The target is AP-5 complex subunit sigma-1, isoform X2, from a percomorph fish, possibly just one domain of it. Its binding site spans strands, a neighbouring helical surface and the surrounding loops.

Target sequence: MVRCFLIHTVCPVSALSPGESRVLYSRVFGPDEGVLCDQDPELSPEERRLLQKEKVAVVARQVRSAVSLSREASDRQLVEVMPGDEALALQEADSGVVRLRARDPFSEEMSALWLGVQSLGFTLVCEPHENLLLAEGTLRNLTRHCLEHLHMLGQGSEVPSQS

The starting design, a 78-residue minibinder: QLEELLRKVKEELNIEDEEDRKSFLDFIVFILLFKWYYGPLSSEERREKLEEAFKLNKNLSKFYPYVDEVLEVWDEEN

Computed backbone of the complex, before any changes:
């Protein structure tokens, strides 16, 4: 089962500490919408949302670190992409998998599949037994549609924030 | 199929401001991950789950008129 999908920063942001990642969009799946709270029924809806936001931020940070390491190891420069050429940007994307350990941040181990498209990370968090090849294909297809229809890489464009 | 649906929805709902773009992003994410989240469902069950989501989720409610078209795109897969 897919647990969540994130769009987040993978490059330095002047308003954030080094190594931090800003989550621009998240969608969580599972029972109770706030499933990231480890199913504690005593939490209020607001507490569940805050805990979810904290766990999503942990994922984003780990993925940003992995993207940075991957880019340093490859010694490749990011290809400059014109606004409106989202297909080239996706073709040039870095990719990888982060193994999220149990309780960091989910109750069990997870796999975070990621695409680094310029300054943005697109991350799909999957349960351990999922077919990661199918998940990677789904992630690429989802990322393509996000880039093409929302122009997230264009000058002055912003990824819509989740309310 | 899916690409055509997304262009149609974006054009007909005039997705331009940040709030509409957010809703459209929610729509894209939901319909692409739907089968993964719910697993194998009958056509009747898919309609029920899709209609429920579009009626109860404020970010998705504007897409309720497109339920039939979403179902057609999914039926054309495989």
């Amino acid at each position: 089962m897919v647990r969540c999908f994130l769009i987040h920063t993978v490059c330095p942001v002047s308003a954030l500490s080094p190594g931090e990642s800003r989550v621009l969009y998240s969608r969580v799946f599972g029972p109770d919408e706030g499933v990231l709270c480890d199913q504690d029924p005593e939490l209020s809806p607001e507490e569940r949302r805050l805990l979810q936001k904290e766990k999503v931020a942990v994922v984003a940070r780990q993925v940003r670190s992995a993207v940075s390491l991957s880019r340093e190891a490859s010694d490749r420069q990011l290809v400059e992409v014109m606004p409106g050429d989202e297909a080239l940007a996706l073709q040039e994307a870095d990719s990888g998998v982060v193994r999220l350990r149990a309780r960091d941040p989910f109750s069990e181990e997870m796999s975070a599949l990621w695409l680094g498209v310029q300054s943005l990370g697109f991350t799909l968090v999957c349960e351990p037994h999922e077919n990661l090849l199918l998940a990677e294909g789904t992630l690429r297809n989802l990322t393509r549609h996000c880039l093409e229809h929302l122009h997230m890489l264009g000058q002055g464009s912003e990824v819509p924030s989740q309310s | 199929q899916l690409e055509e649906l997304l262009r149609k929805v974006k054009e007909e709902l005039n997705i331009e401001d940040e709030e509409d773009r957010k809703s459209f992003l929610d729509f894209i994410v939901f319909i692409l991950l739907f089968k993964w989240y719910y697993g194998p469902l009958s056509s009747e069950e898919r309609r029920e789950k899709l209609e429920e989501a579009f009626k109860l989720n404020k970010n998705l409610s504007k897409f309720y008129p497109y339920v039939d078209e979403v179902l057609e795109v999914w039926d054309e897969e495989n």

All structures and binding effects described here come from prediction, and none has been measured. Every substitution is made in the binder and judged against the working design, the best one so far.

What does p.Val29Ile do in the binder's second helix? Predicted binding is weaker, so valine stays. Val29 rests against target Phe5, Tyr25 and Arg27. Isoleucine reaches Leu142 but gives up Arg27, while binder Arg21 loses its packing on target Leu150. The extra carbon may disturb an already close fit.

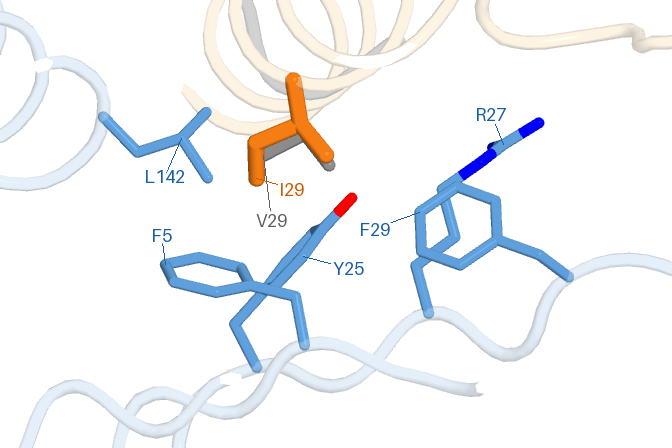
Binder p.Val29Ile near target Phe5, Tyr25, Arg27 and Leu142, with the old side chain gray, the new one orange and target residues blue. Dashes in these pictures mark polar contacts in a single prediction; the text counts only contacts that most of the models share.

How does p.Asp26Phe, a turn earlier in that helix, fare? The modelled interaction gets weaker, and aspartate remains. Asp26 hydrogen-bonds to target Tyr25, which phenylalanine cannot do. The ring lies against target Arg27 instead, apparently a poor exchange for the polar bond.

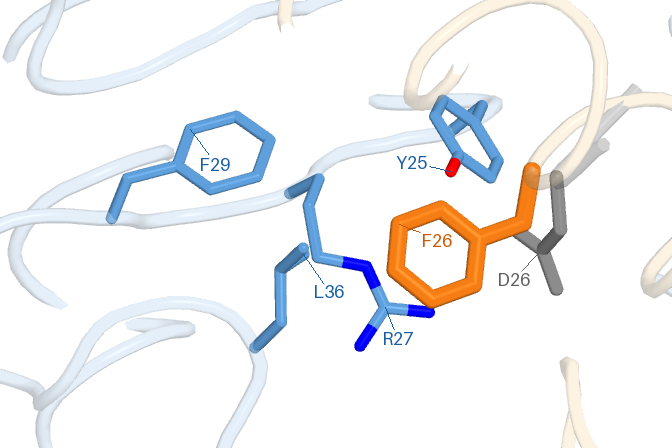
Binder p.Asp26Phe with target Tyr25, Arg27, Phe29 and Leu36.

What happens with p.Asp26Trp? This design is inferior by the score and is set aside. Tryptophan covers target Arg27 and Phe29, but the bond to Tyr25 again disappears, and binder Leu32 loses contact with target His145. Both aromatic results suggest that position 26 needs its hydrogen bond more than added surface.

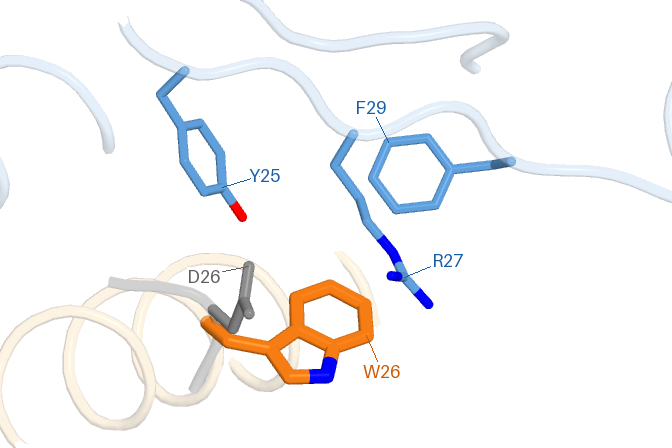
Binder p.Asp26Trp beside target Tyr25, Arg27 and Phe29.

What follows from p.Trp36His, further along the helix? Predicted binding is stronger, and this becomes the working design. Trp36 packs against target Val2, Glu130, Leu134, Ala135 and Thr138. Histidine keeps the packing on Val2, Leu134 and Thr138 and forms hydrogen bonds to Glu130 and Thr138. A smaller, more polar ring probably suits this mix of oily and oxygen-bearing side chains.

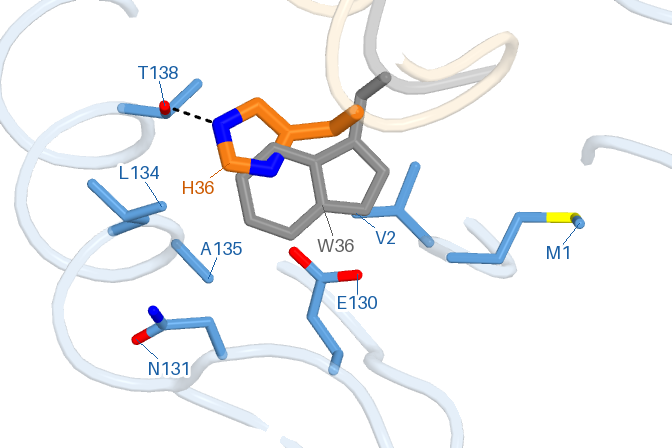
Binder p.Trp36His among target Val2, Glu130, Leu134, Ala135 and Thr138.

With His36 in place, what is the effect of p.Asp26Glu? The modelled interaction is essentially unchanged, so Asp26 is retained. In this working design, aspartate both hydrogen-bonds to target Tyr25 and forms a salt bridge with Arg27. Glutamate preserves those bonds, though not the packing on Tyr25, suggesting that the carboxylate matters more than its reach.

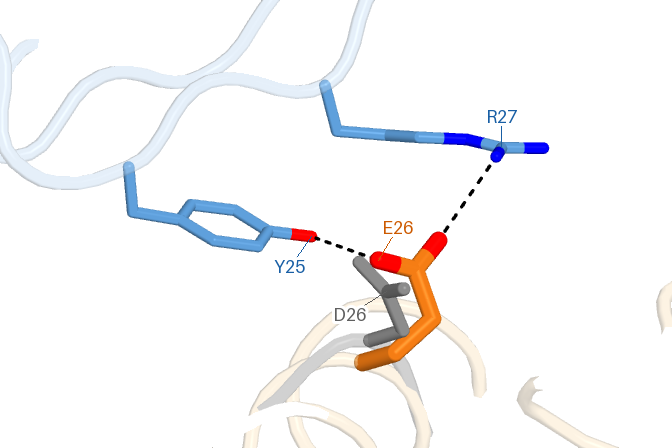
Binder p.Asp26Glu next to target Tyr25 and Arg27.

How do p.Glu3Ser in the first helix and p.Leu32His in the second perform together? The pair is superior by the score, and both enter the working design. Glu3 forms a salt bridge with target Arg144 but sits near the like-charged Glu148. Serine removes that charge and hydrogen-bonds to Glu148 and His149. His32 keeps leucine's packing on target Leu142 and His145 and adds Asn141.

Elsewhere, binder Arg7 pairs with target Glu148, and binder Leu33 moves from target Leu124 and Leu142 to Val2. Relieved repulsion and a better polar match are both plausible, but neither substitution can be credited alone.

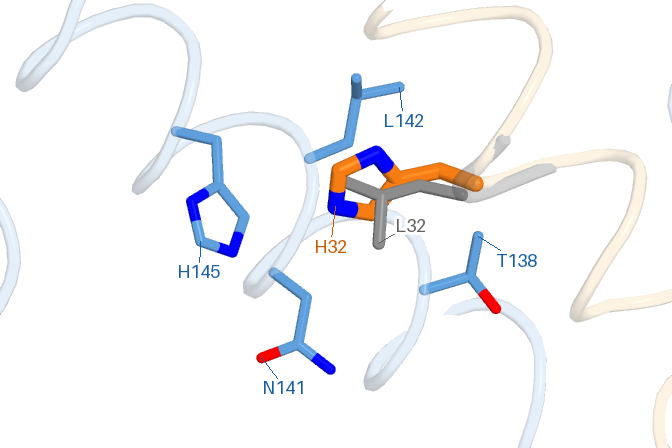
Binder p.Leu32His with target Thr138, Asn141, Leu142 and His145.

What comes of reversing a first-helix charge with p.Arg7Glu? Predicted binding stays about level, and arginine is kept. The salt bridge to target Glu148 is lost, while glutamate packs against His149 and hydrogen-bonds to it. Either the new contacts compensate or the bridge contributes little.

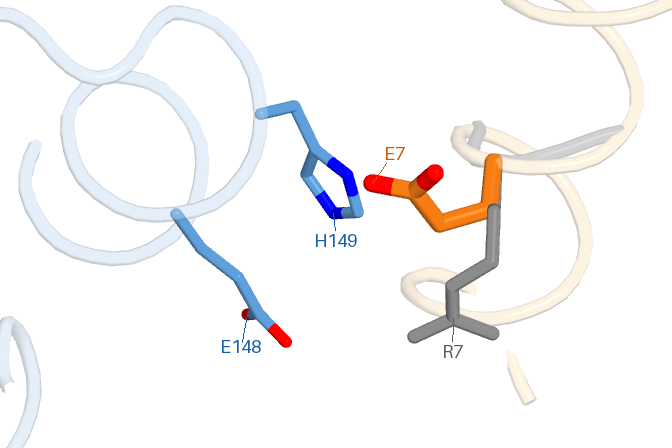
Binder p.Arg7Glu near target Glu148 and His149.

How does the second helix respond to p.Ile28Tyr? Predicted binding is far weaker, and Ile28 stays. Isoleucine only grazes target Leu142, His145, Cys146 and Leu150. With tyrosine, the binder cannot be placed reliably, so no new contacts can be described. Crowding is a possible cause, since light contact need not mean room for a large ring.

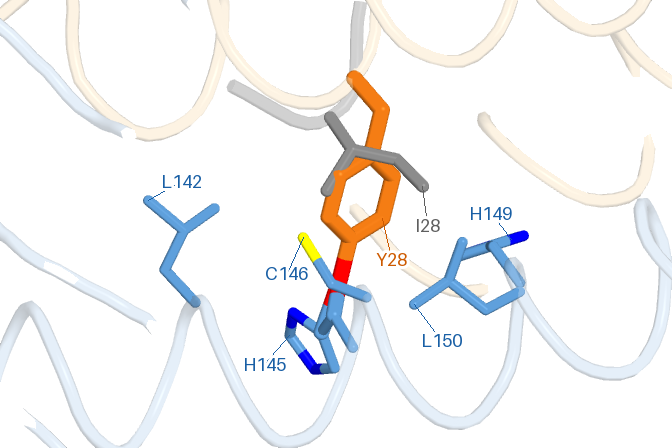
Binder p.Ile28Tyr with target Leu142, His145, Cys146, His149 and Leu150.

What about p.Lys22Thr, early in the same helix? The design is comparable by the score and is not adopted. Neither side chain makes lasting contact with the target here. Binder Ser3 loses its bond to target His149, and binder Arg21 its packing on target Leu150, at no evident cost.

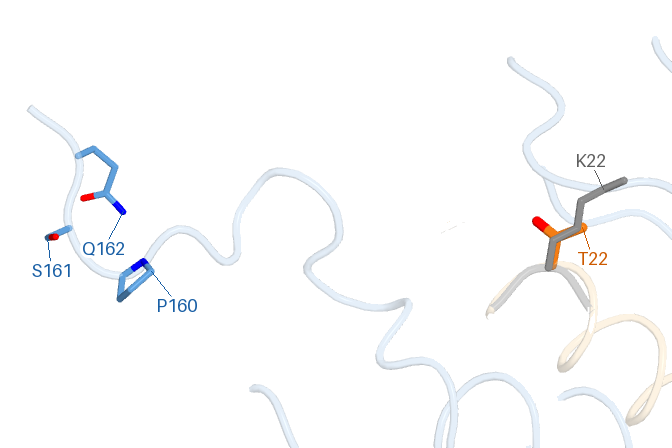
Binder p.Lys22Thr near target Pro160, Ser161 and Gln162.

Where does p.Tyr37Asn, late in the second helix, lead? The modelled interaction gets stronger, and Asn37 joins the working design. Tyr37 packs on target Met1 and Val2 and hydrogen-bonds to the Val2 backbone. Asparagine keeps that bond and packs on Met1 and Phe29. Binder Asp26, Val29 and Phe30 also gain packing on target Tyr25, Arg27 and Phe29, respectively. The smaller side chain may let the helix settle better against the strand.

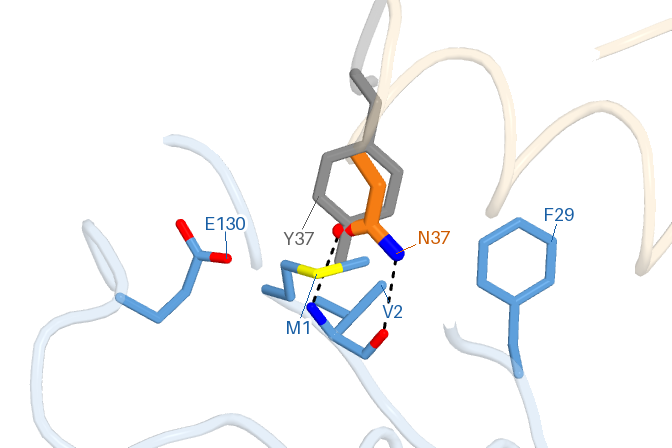
Binder p.Tyr37Asn beside target Met1, Val2, Phe29 and Glu130.

What results from enlarging a second-helix ring with p.Phe24Trp? Predicted binding weakens, so phenylalanine is kept. Both rings lean on target His149. With tryptophan, binder Ser3 trades its bonds to target Glu148 and His149 for one to His145, and binder Arg7 loses its salt bridge. The added bulk may displace the first helix.

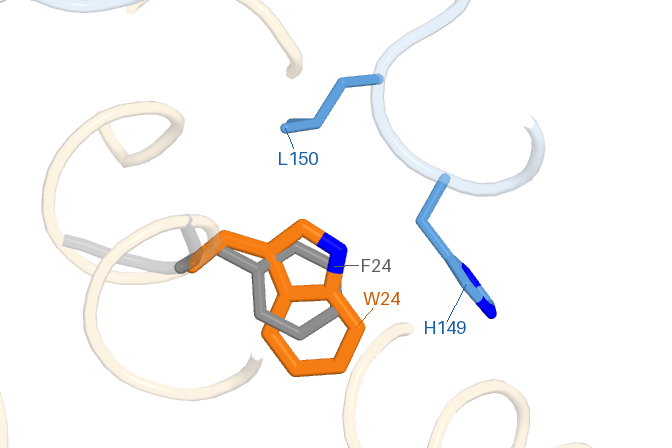
Binder p.Phe24Trp by target His149 and Leu150.

How does p.Lys22Met compare with the working design? The two are about even by the score, and lysine remains. Lys22 now touches target Pro160, whereas methionine's flexible, nonpolar chain rests on Tyr25. The contacts seem interchangeable.

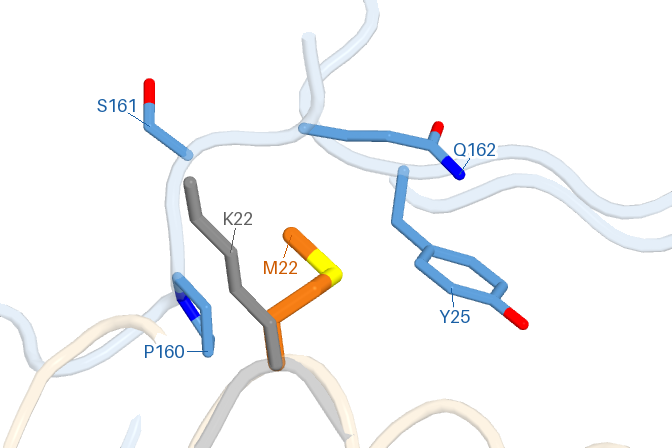
Binder p.Lys22Met with target Tyr25, Pro160, Ser161 and Gln162.

What if p.Lys22Met is combined with p.Asp26Glu? Predicted binding hardly shifts, and neither is carried forward. Met22 extends from target Pro160 to Tyr25 and Gln162, and Glu26 reproduces aspartate's contacts with Tyr25 and Arg27. Binder Arg7 and Asn57 lose their bonds to target Glu148 and Arg27, respectively, which may offset the extra packing.

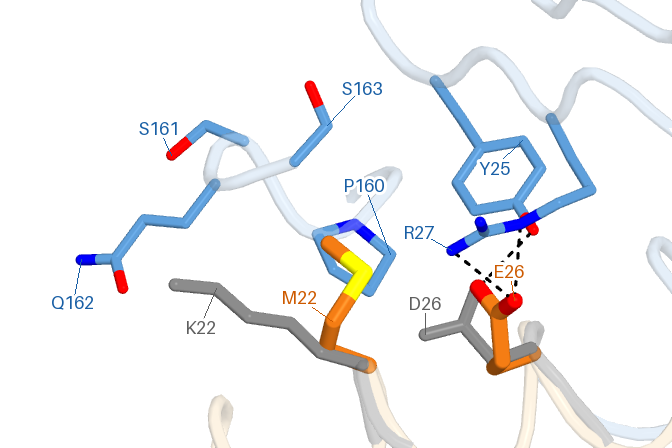
Binder p.Lys22Met and p.Asp26Glu near target Tyr25, Arg27, Pro160 and Gln162.

How does the pairing of p.Lys22Glu and p.Phe30Leu turn out? The modelled interaction holds steady, leaving the working design as it is. Glu22 touches target Ser161 instead of Pro160. Leu30 gives up phenylalanine's packing on target Phe29 and only brushes Arg27. Both positions look tolerant, though opposing effects could cancel.

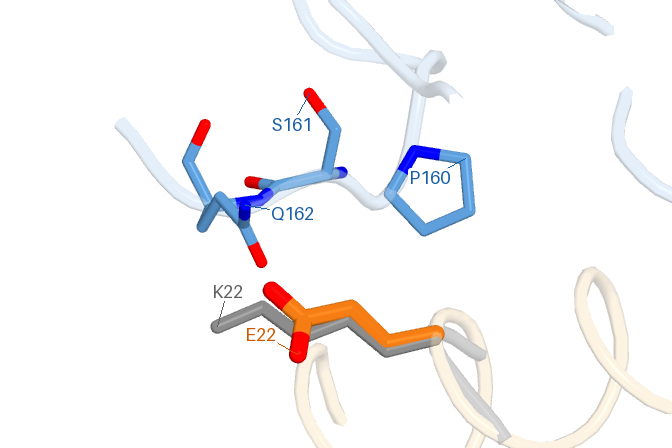
Binder p.Lys22Glu alongside target Pro160, Ser161 and Gln162.

What do p.Leu6Phe and p.Arg7Met do in the first helix? Predicted binding is much the same, and both are left out. Phe6 lies on target His145 and His149 just as leucine does, while Met7 exchanges arginine's salt bridge to Glu148 for packing on His149. Again, that bridge appears replaceable.

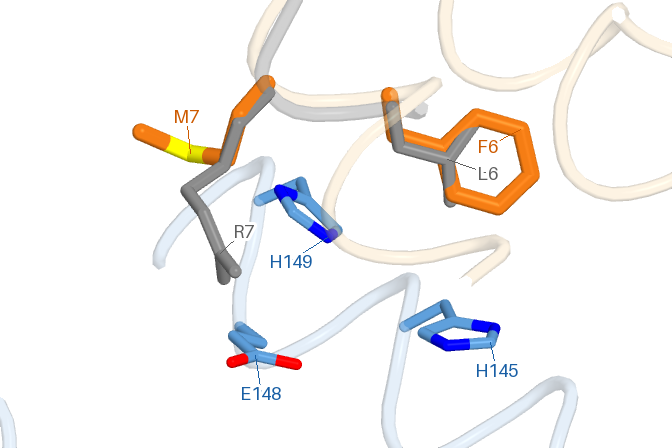
Binder p.Leu6Phe and p.Arg7Met with target His145, Glu148 and His149.

The best design overall carries p.Glu3Ser, p.Leu32His, p.Trp36His and p.Tyr37Asn. Its predicted binding is far stronger than that of the starting design, and its interface is modelled with confidence.

Its sequence: QLSELLRKVKEELNIEDEEDRKSFLDFIVFIHLFKHNYGPLSSEERREKLEEAFKLNKNLSKFYPYVDEVLEVWDEEN

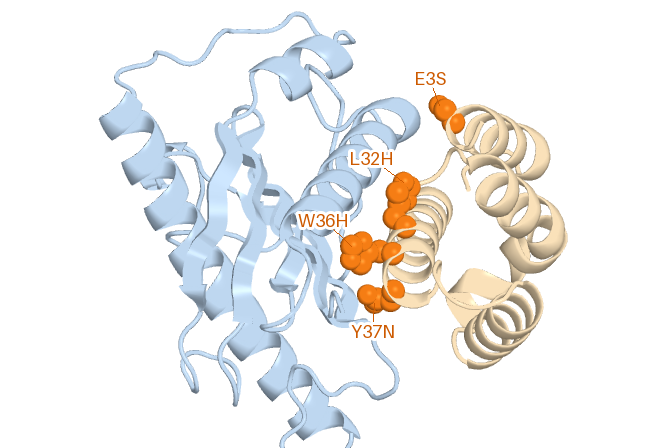
The whole final complex, with the target pale blue, the binder pale orange and side chains that differ from the start as orange spheres.

The predictions favor a binder with a snug nonpolar centre and compact hydrogen-bonding residues around it. Binder Leu25, Val29 and Leu33 supply that centre, covering target Val2, Phe5, Ile7, Tyr25, Phe29, Leu142 and Leu150. Binder Leu6 and Phe24 lie against target His149, while binder Lys10 and Arg21 bond to the backbone of target His149 and Leu150, respectively.

Among the polar positions, the models prefer an acid at binder 26 for target Tyr25 and Arg27, histidine at 36 for Glu130 and Thr138, and asparagine at 37 for the Val2 backbone. Binder Ser3 and His32 are favored as a pair along the target helix bearing His145. Positions 7 and 22 tolerate varied chemistry. The changes to avoid, by these predictions, are aromatic rings at 26 and extra bulk at 24, 29 and especially 28.